Side-chain replacements in a nanobody against heat shock protein 15

The starting design was a 115-residue nanobody (VHH) that sat against heat shock protein 15 from Alphaproteobacteria, using all three CDR loops and part of its framework. Every structure and binding effect described here was predicted by computation, and none was measured.

Target sequence: MEAASAIRLDKWLFFARFFKTRSLAAKVVTDGGIRVNGQRVSKPSASVRVGDTLTFTQGHNVRVVMVRAPGERRGPASEAQALYEDRSPPPAPRDQTAPRAEPGGRPTKKARRVLDRDAGWHEAD

Starting nanobody: QLQLVESGGGLVQAGGSMRLSCAASRNIRYYDVGWHRQAPGKQRELVAKIEDTTPDYADSVKGRFTISRDNTKNTVYLQMNSLKVEDTAVYYCPAKIPFSILAYWGQGTQVTVSS

Predicted starting complex, target first:
């Protein structure tokens, strides 16, 4: 049995240069901003292995990356880019992310919960 | 470019059951998936979704409808039981990358529930 080539999620995100500090990476994880293989992960110490697919937000962009290597340090950008295969979609058009005015009065508390639940299913071009 | 094709709709009597399918043209196993419907003259509404392992349902269908997915077939299902006339609509199965507000949609499948 070989030892698992696992690394903490927060550490890997820092090594791959997706976040400026390890603390910021950890905060994004605890805030629910990362999916590992499609699943929510809230523990910064969760294991990440070669072949895992990570989906997360970086600013306004959605990133999708596949882990190629655990890394050993936060090196220069070229070394960081070697740690993953980038599968991110093109950035969404800004017009589709802008708030839209709703006609009529303010929604009720129940209607607001329905609107919030349904948000995020707009048509892609 | 992701293509989604809904199927399995048709005419069914109230109280009956129907299963809808949604075939994706490529791998969507890490996508968030859902079912929406649009009744004549009404706005499109969420029916069910899977954004993690736990399905979520609109109140009007809870207990009657079940969303599921088969990642080996890139297919999403909606099992509809105890159908009511109010369930008559065109049903769509959008899919999206997590955290995105943009989703891919198909053309829909008509479900008509007769009394």
């Amino acid at each position: 049995m070989e030892a698992a080539s696992a690394i903490r999620l927060d550490k890997w995100l820092f090594f791959a240069r997706f976040f400026k500090t390890r603390s910021l990476a950890a905060k994004v994880v605890t805030d629910g901003g990362i999916r590992v293989n499609g699943q929510r992960v809230s523990k910064p110490s969760a294991s990440v292995r070669v072949g895992d697919t990570l989906t997360f937000t970086q600013g306004h962009n959605v990133r999708v990356v596949m882990v190629r290597a655990p890394g050993e340090r936060r090196g220069p950008a070229s070394e960081a880019q070697a740690l993953y295969e980038d599968r991110s979609p093109p950035p969404a058009p800004r017009d589709q992310t802008a708030p839209r005015a709703e006609p009529g009065g303010r929604p009720t508390k129940k209607a607001r919960r329905v609107l919030d639940r349904d948000a995020g299913w707009h048509e892609a071009d | 470019q992701l293509q989604l094709v809904e199927s399995g709709g048709g005419l069914v009597q109230a109280g009956g059951s129907m299963r809808l399918s949604c075939a994706a043209s490529r791998n969507i196993r890490y996508y968030d998936v859902g079912w929406h419907r649009q009744a004549p003259g009404k706005q499109r509404e969420l029916v069910a979704k899977i954004e993690d392992t736990t399905p979520d349902y609109a109140d009007s269908v809870k207990g009657r409808f079940t969303i599921s997915r088969d990642n080996t077939k890139n297919t999403v299902y909606l099992q509809m039981n105890s159908l009511k006339v109010e369930d008559t609509a065109v049903y769509y199965c959008p899919a999206k990358i997590p955290f995105s507000i943009l989703a891919y949609w198909g053309q829909g499948t008509q479900v008509t529930v007769s009394s």

Numbering is sequential along each chain and follows no antibody scheme. The interface had two main regions. In one, the binder's CDR1, CDR2 and CDR3 tip met the target's strands and loop around Arg35, Asn37 and Thr55. In the other, CDR3 and several framework residues surrounded target Trp121 and its neighbours in the C-terminal tail. Each variant was made from the template, meaning the best design so far, which at first was the starting design.

Under Lys96Phe, the binder's predicted affinity fell sharply. This CDR3 lysine had rested against target Gly120 and Trp121, and with phenylalanine the nanobody could not be placed reliably. A rigid ring may have fitted poorly where a flexible, charged chain had lain.

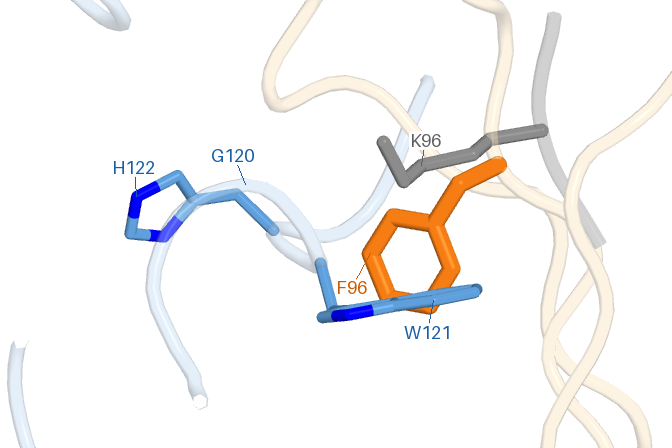
Lys96Phe laid onto the template's pose beside target Gly120, Trp121 and His122, with the old side chain gray, the new one orange and target residues blue. Here and below, any dashes link polar atoms that lie close in one sampled model; only those that persist from model to model count as bonds in the text.

The Asp32Ile variant was predicted to be a severely impaired binder. Asp32 in CDR1 had formed a salt bridge with target Arg35. Isoleucine cannot pair with that charge, which may be why no dependable binding arrangement emerged.

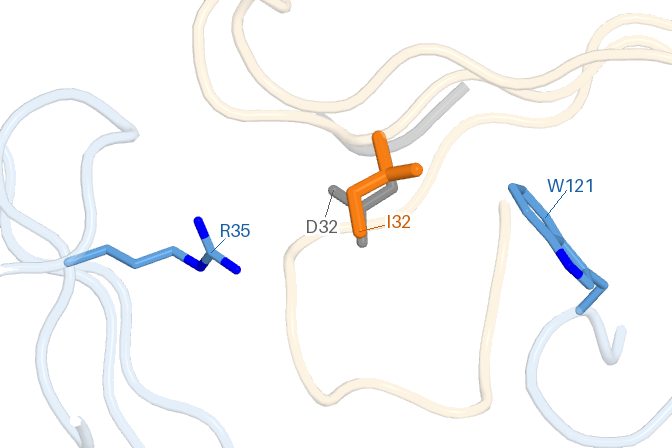
Asp32Ile with target Arg35 and Trp121.

For Asp32Ile/Ile101Glu, modelled affinity declined steeply. Besides removing the same salt bridge, this variant put a charge in CDR3 where Ile101 had touched target Gly120 and His122 and shared a backbone hydrogen bond with the latter. Its placement was uncertain, but Asp32Ile alone had done as much, so the glutamate's effect remained unknown.

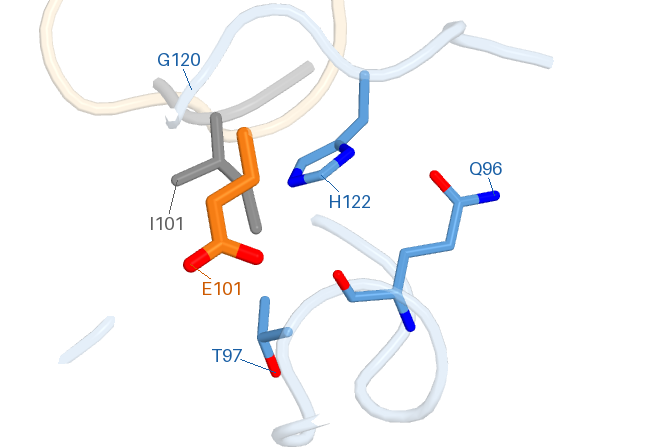
Ile101Glu laid onto the template's pose, with target Gln96, Thr97, Gly120 and His122.

Asp32Arg/Lys49Arg was expected to bind far more poorly than the template. Arginine at position 32 would face target Arg35 with a like charge, while the CDR2 replacement enlarged a lysine that had contacted target Trp121 and hydrogen-bonded to the backbone of Arg117. No convincing complex formed in the model. Repulsion was a plausible cause, though the replacements were not tested separately.

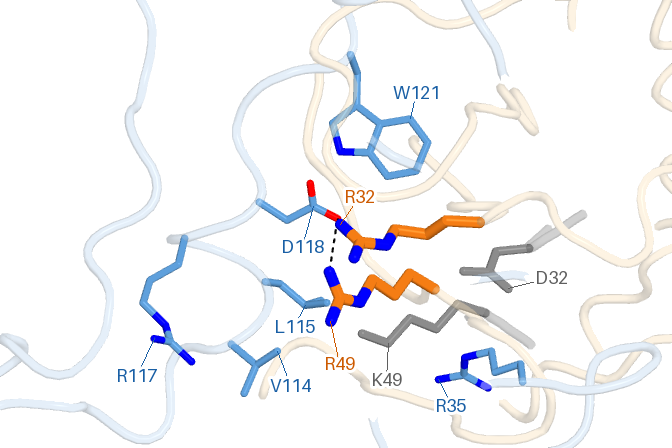
Asp32Arg/Lys49Arg with target Arg35, Arg117, Asp118 and Trp121.

With Tyr30Leu, predicted affinity moved upward. The CDR1 tyrosine had lain against target Asn37, Gly38 and Thr53, and leucine kept Asn37 and Thr53. Elsewhere, binder Leu46 and Lys49 lost their contacts with target Arg117. A smaller hydrophobic side chain may have suited this spot, but the contact changes, all losses, did not explain the gain. This variant became the template.

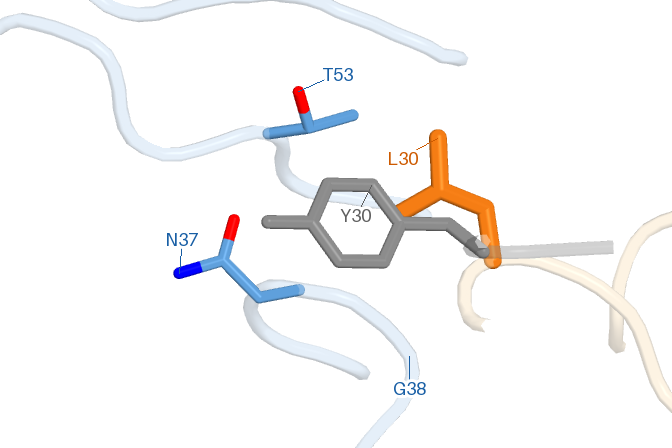
Tyr30Leu with target Asn37, Gly38 and Thr53.

The computed verdict on Asp32Ala/Phe99Asp was a greatly impaired binder. Phe99, at the CDR3 tip, had covered target Gly33, Ile34, Arg35, Thr55, Phe56 and Thr57. Aspartate offers little surface for such a patch and is costly to bury, while alanine removed the salt bridge to target Arg35. Either change could have left the nanobody without a well-defined position.

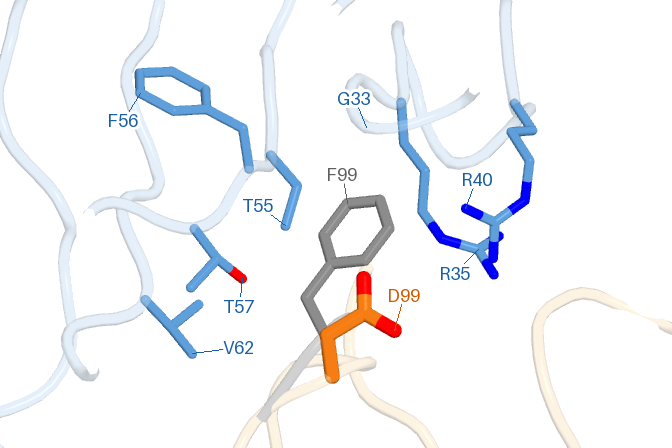
Phe99Asp with target Gly33, Arg35, Thr55, Phe56 and Thr57.

For Ala103Gly, predicted affinity held about steady. This CDR3 position lost its packing against target Trp121 but kept its backbone hydrogen bonds to His122 and Ala124. Binder Trp105 also lost its hydrogen bond to the backbone of target Trp121. The methyl group therefore seemed dispensable, although the template kept alanine.

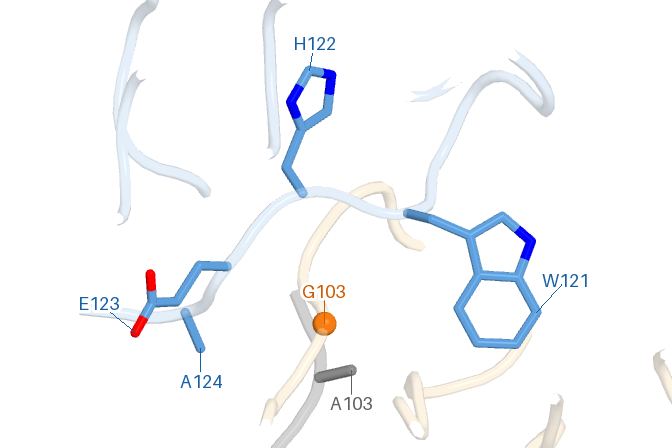
Ala103Gly with target Trp121, His122, Glu123 and Ala124.

Pro94Glu gave a much poorer predicted binder than the template. Pro94, at the base of CDR3, had sat against target Trp121. Glutamate found no lasting partner, and the nanobody adopted a different pose, suggesting that a charge was unwelcome in the tryptophan's largely nonpolar seat.

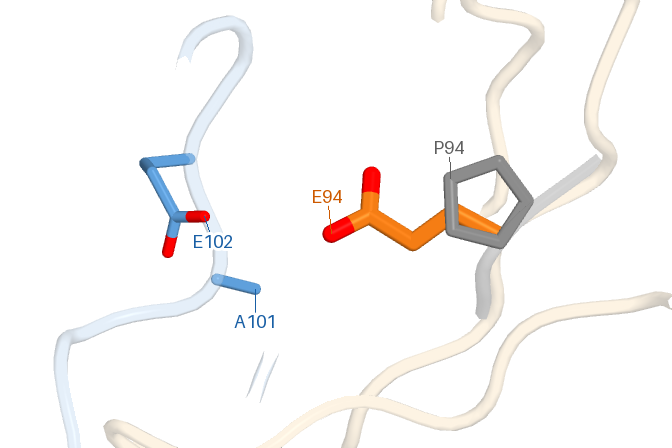
Pro94Glu with target Ala101 and Glu102, the template binder laid onto the variant's pose.

Under Glu51Lys, computed affinity dropped a long way. Glu51 in CDR2 had made a backbone hydrogen bond to target Arg35, and the variant had no trustworthy placement. Lysine could in principle keep a backbone bond, so the likelier problem was positive charge near target Arg35 and Arg40.

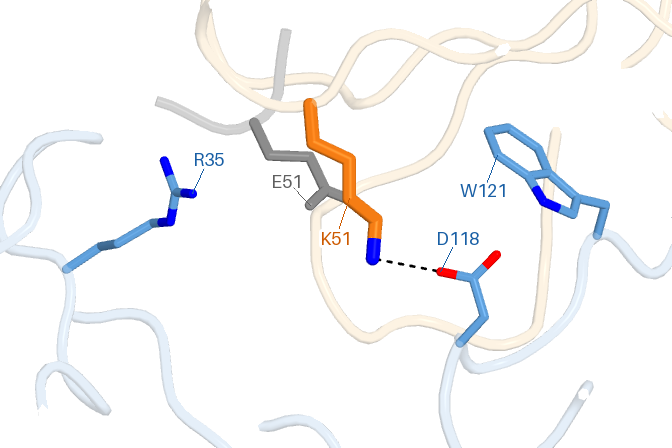
Glu51Lys with target Arg35, Asp118 and Trp121.

Arg29Val was modelled as a badly impaired binder. In the template, this CDR1 arginine had leaned on target Asn37, and with valine the binding geometry became uncertain. That modest contact did not readily account for so large an effect.

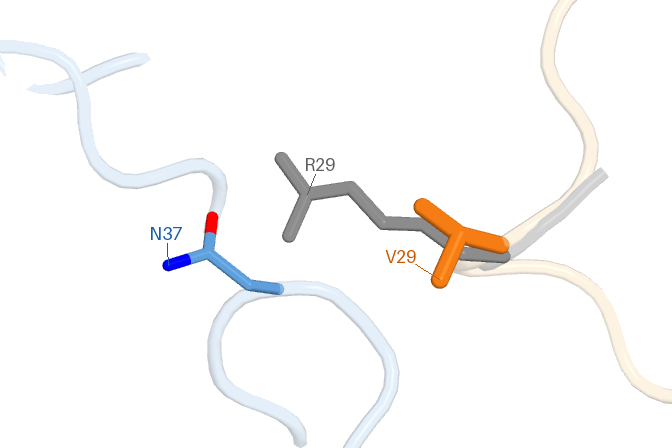
Arg29Val laid onto the template's pose beside target Asn37.

For Phe99Gln, expected affinity declined heavily. With a polar amide replacing the ring that had covered the target's strands around Ile34 and Phe56, no reliable complex was found. This single replacement supported the inference that the ring's broad nonpolar surface anchored CDR3.

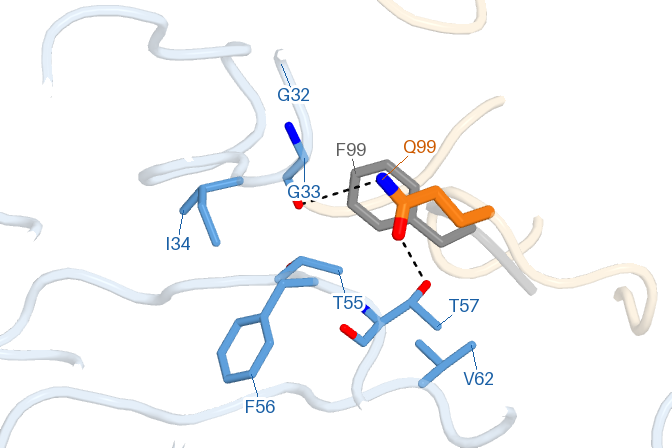
Phe99Gln with target Gly33, Ile34, Thr55, Phe56 and Thr57.

Arg29Gly was predicted to be on par with the template and was not carried forward. Glycine only grazed target Asn37 and Gly38. Binder Leu46 and Lys49 regained their contacts with target Arg117, while binder Asp52 stopped packing against target Arg40. Arginine thus appeared nonessential, and valine's cost may have come from its branched shape constraining the loop.

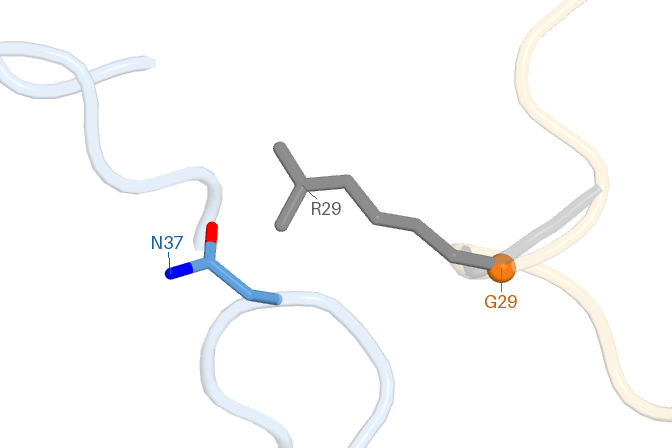
Arg29Gly with target Asn37.

Under Ala103Pro, modelled affinity moved downward. Proline still touched target Trp121, but the backbone hydrogen bonds to His122 and Ala124 disappeared. Binder Ile101 also lost its backbone bond to target His122, and binder Trp105 lost its hold on Trp121. New contacts from binder Asp32 and Glu51 to target Trp121, and from Lys49 to target Arg117, did not compensate. Since glycine had been tolerated, proline's rigid backbone and missing amide hydrogen were the probable cause.

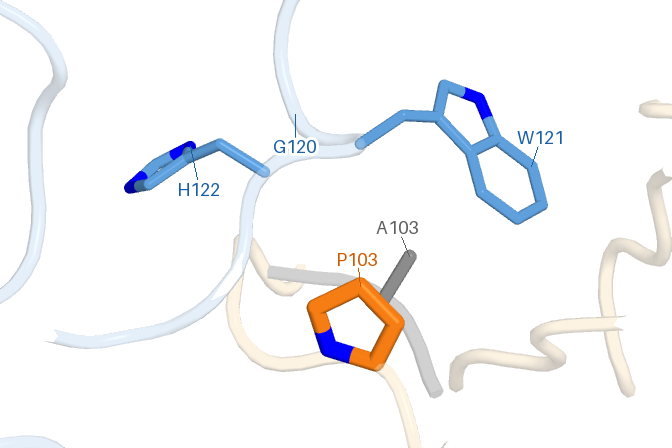
Ala103Pro with target Gly120, Trp121 and His122.

The prediction for Arg29Glu/Ile101Pro was a strongly impaired binder. Glu29 gave up target Asn37 and only brushed Gly38. Pro101 kept the backbone hydrogen bond with target His122 but no longer lay against Gly120. These small changes did not explain the size of the decline, and neither replacement could be singled out.

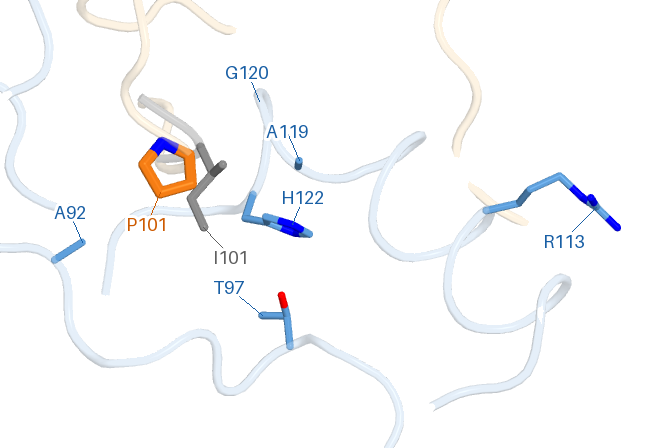
Ile101Pro with target Ala119, Gly120 and His122 among the surrounding residues.

For Asp52Gly/Leu102Val, predicted affinity improved. In CDR2, Asp52 had packed and formed a salt bridge with target Arg40, whereas glycine made only glancing contact with Arg35, Gly38 and Gln39. The backbone hydrogen bond of binder Glu51 moved from target Arg35 to Arg40, and binder Arg29 gained a hydrogen bond to target Asn37. In CDR3, valine contacted target His122 where leucine had contacted Ala124. Glycine may have let CDR2 settle differently, or valine may have fitted the tail better. Both entered the template, with their separate contributions unknown.

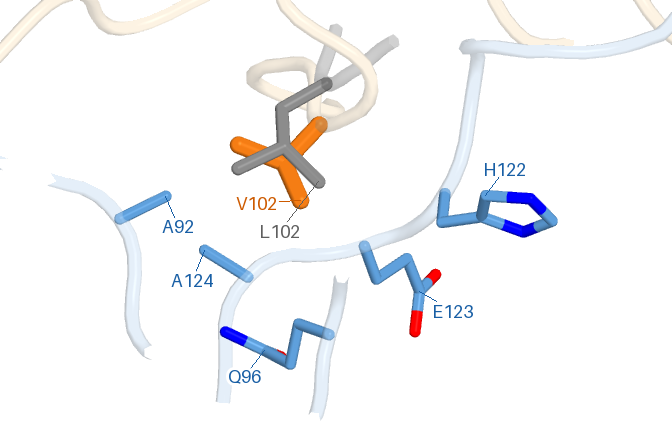
Leu102Val with target Ala92, Gln96, His122, Glu123 and Ala124.

Arg29Ser/Pro94Tyr was expected to be a poorer binder than this template. Serine lost the hydrogen bond to target Asn37, and tyrosine made no persistent contact where proline had met target Trp121. The nanobody shifted, separating binder His36 from target Trp121 and breaking the bonds from binder Arg44 and Glu51 to target Glu123 and Arg40, respectively. Crowding by tyrosine was plausible, although serine may also have contributed.

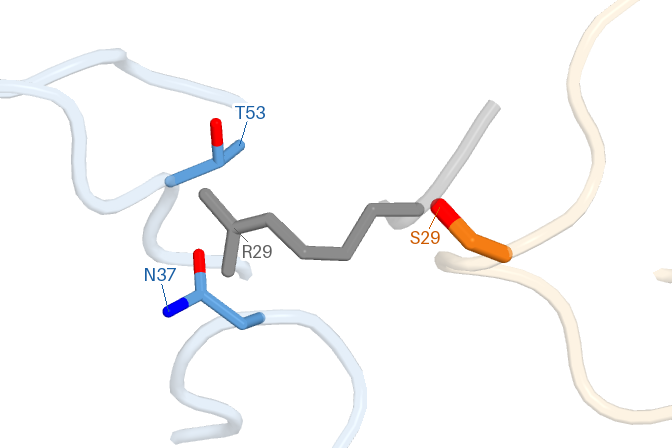
Arg29Ser with target Asn37 and Thr53.

The best design overall carried Tyr30Leu/Asp52Gly/Leu102Val. It was predicted to bind far better than the starting nanobody, and its interface was modelled with confidence.

Final nanobody: QLQLVESGGGLVQAGGSMRLSCAASRNIRLYDVGWHRQAPGKQRELVAKIEGTTPDYADSVKGRFTISRDNTKNTVYLQMNSLKVEDTAVYYCPAKIPFSIVAYWGQGTQVTVSS

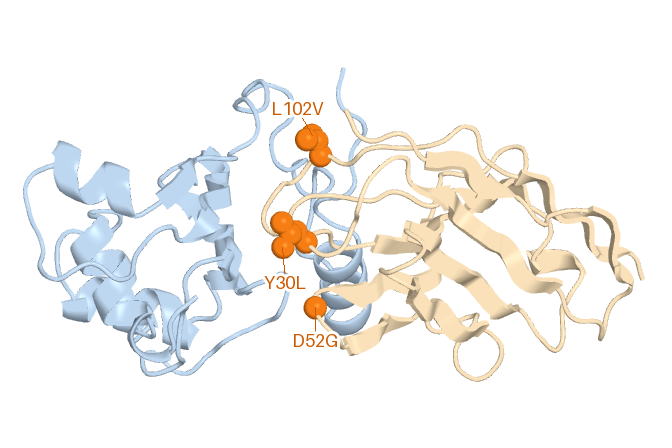
The final complex, with the target pale blue, the binder pale orange and the Tyr30Leu/Asp52Gly/Leu102Val replacements as orange spheres.

On the target's strands, the predictions favored a binder with a broad nonpolar ring at position 99 and acidic residues at 32 and 51, which in the final design formed salt bridges with target Arg35 and Arg40. Around target Trp121, they favored compact Pro94 and flexible Lys96, in a seat completed by binder His36, Lys49 and Trp105. Along the tail, they favored backbone pairing from binder positions 101 and 103 to target His122, with either alanine or glycine serving at 103. Leucine was preferred to tyrosine at binder position 30, and Gly52 and Val102 were favored as a pair.

The binder changes to avoid, on these predictions, were a polar side chain at 99, loss of the acid at 32, a positive charge at 51, a charge or possibly bulk at 94, phenylalanine at 96 and proline at 103. Position 29 accepted arginine or glycine but not valine.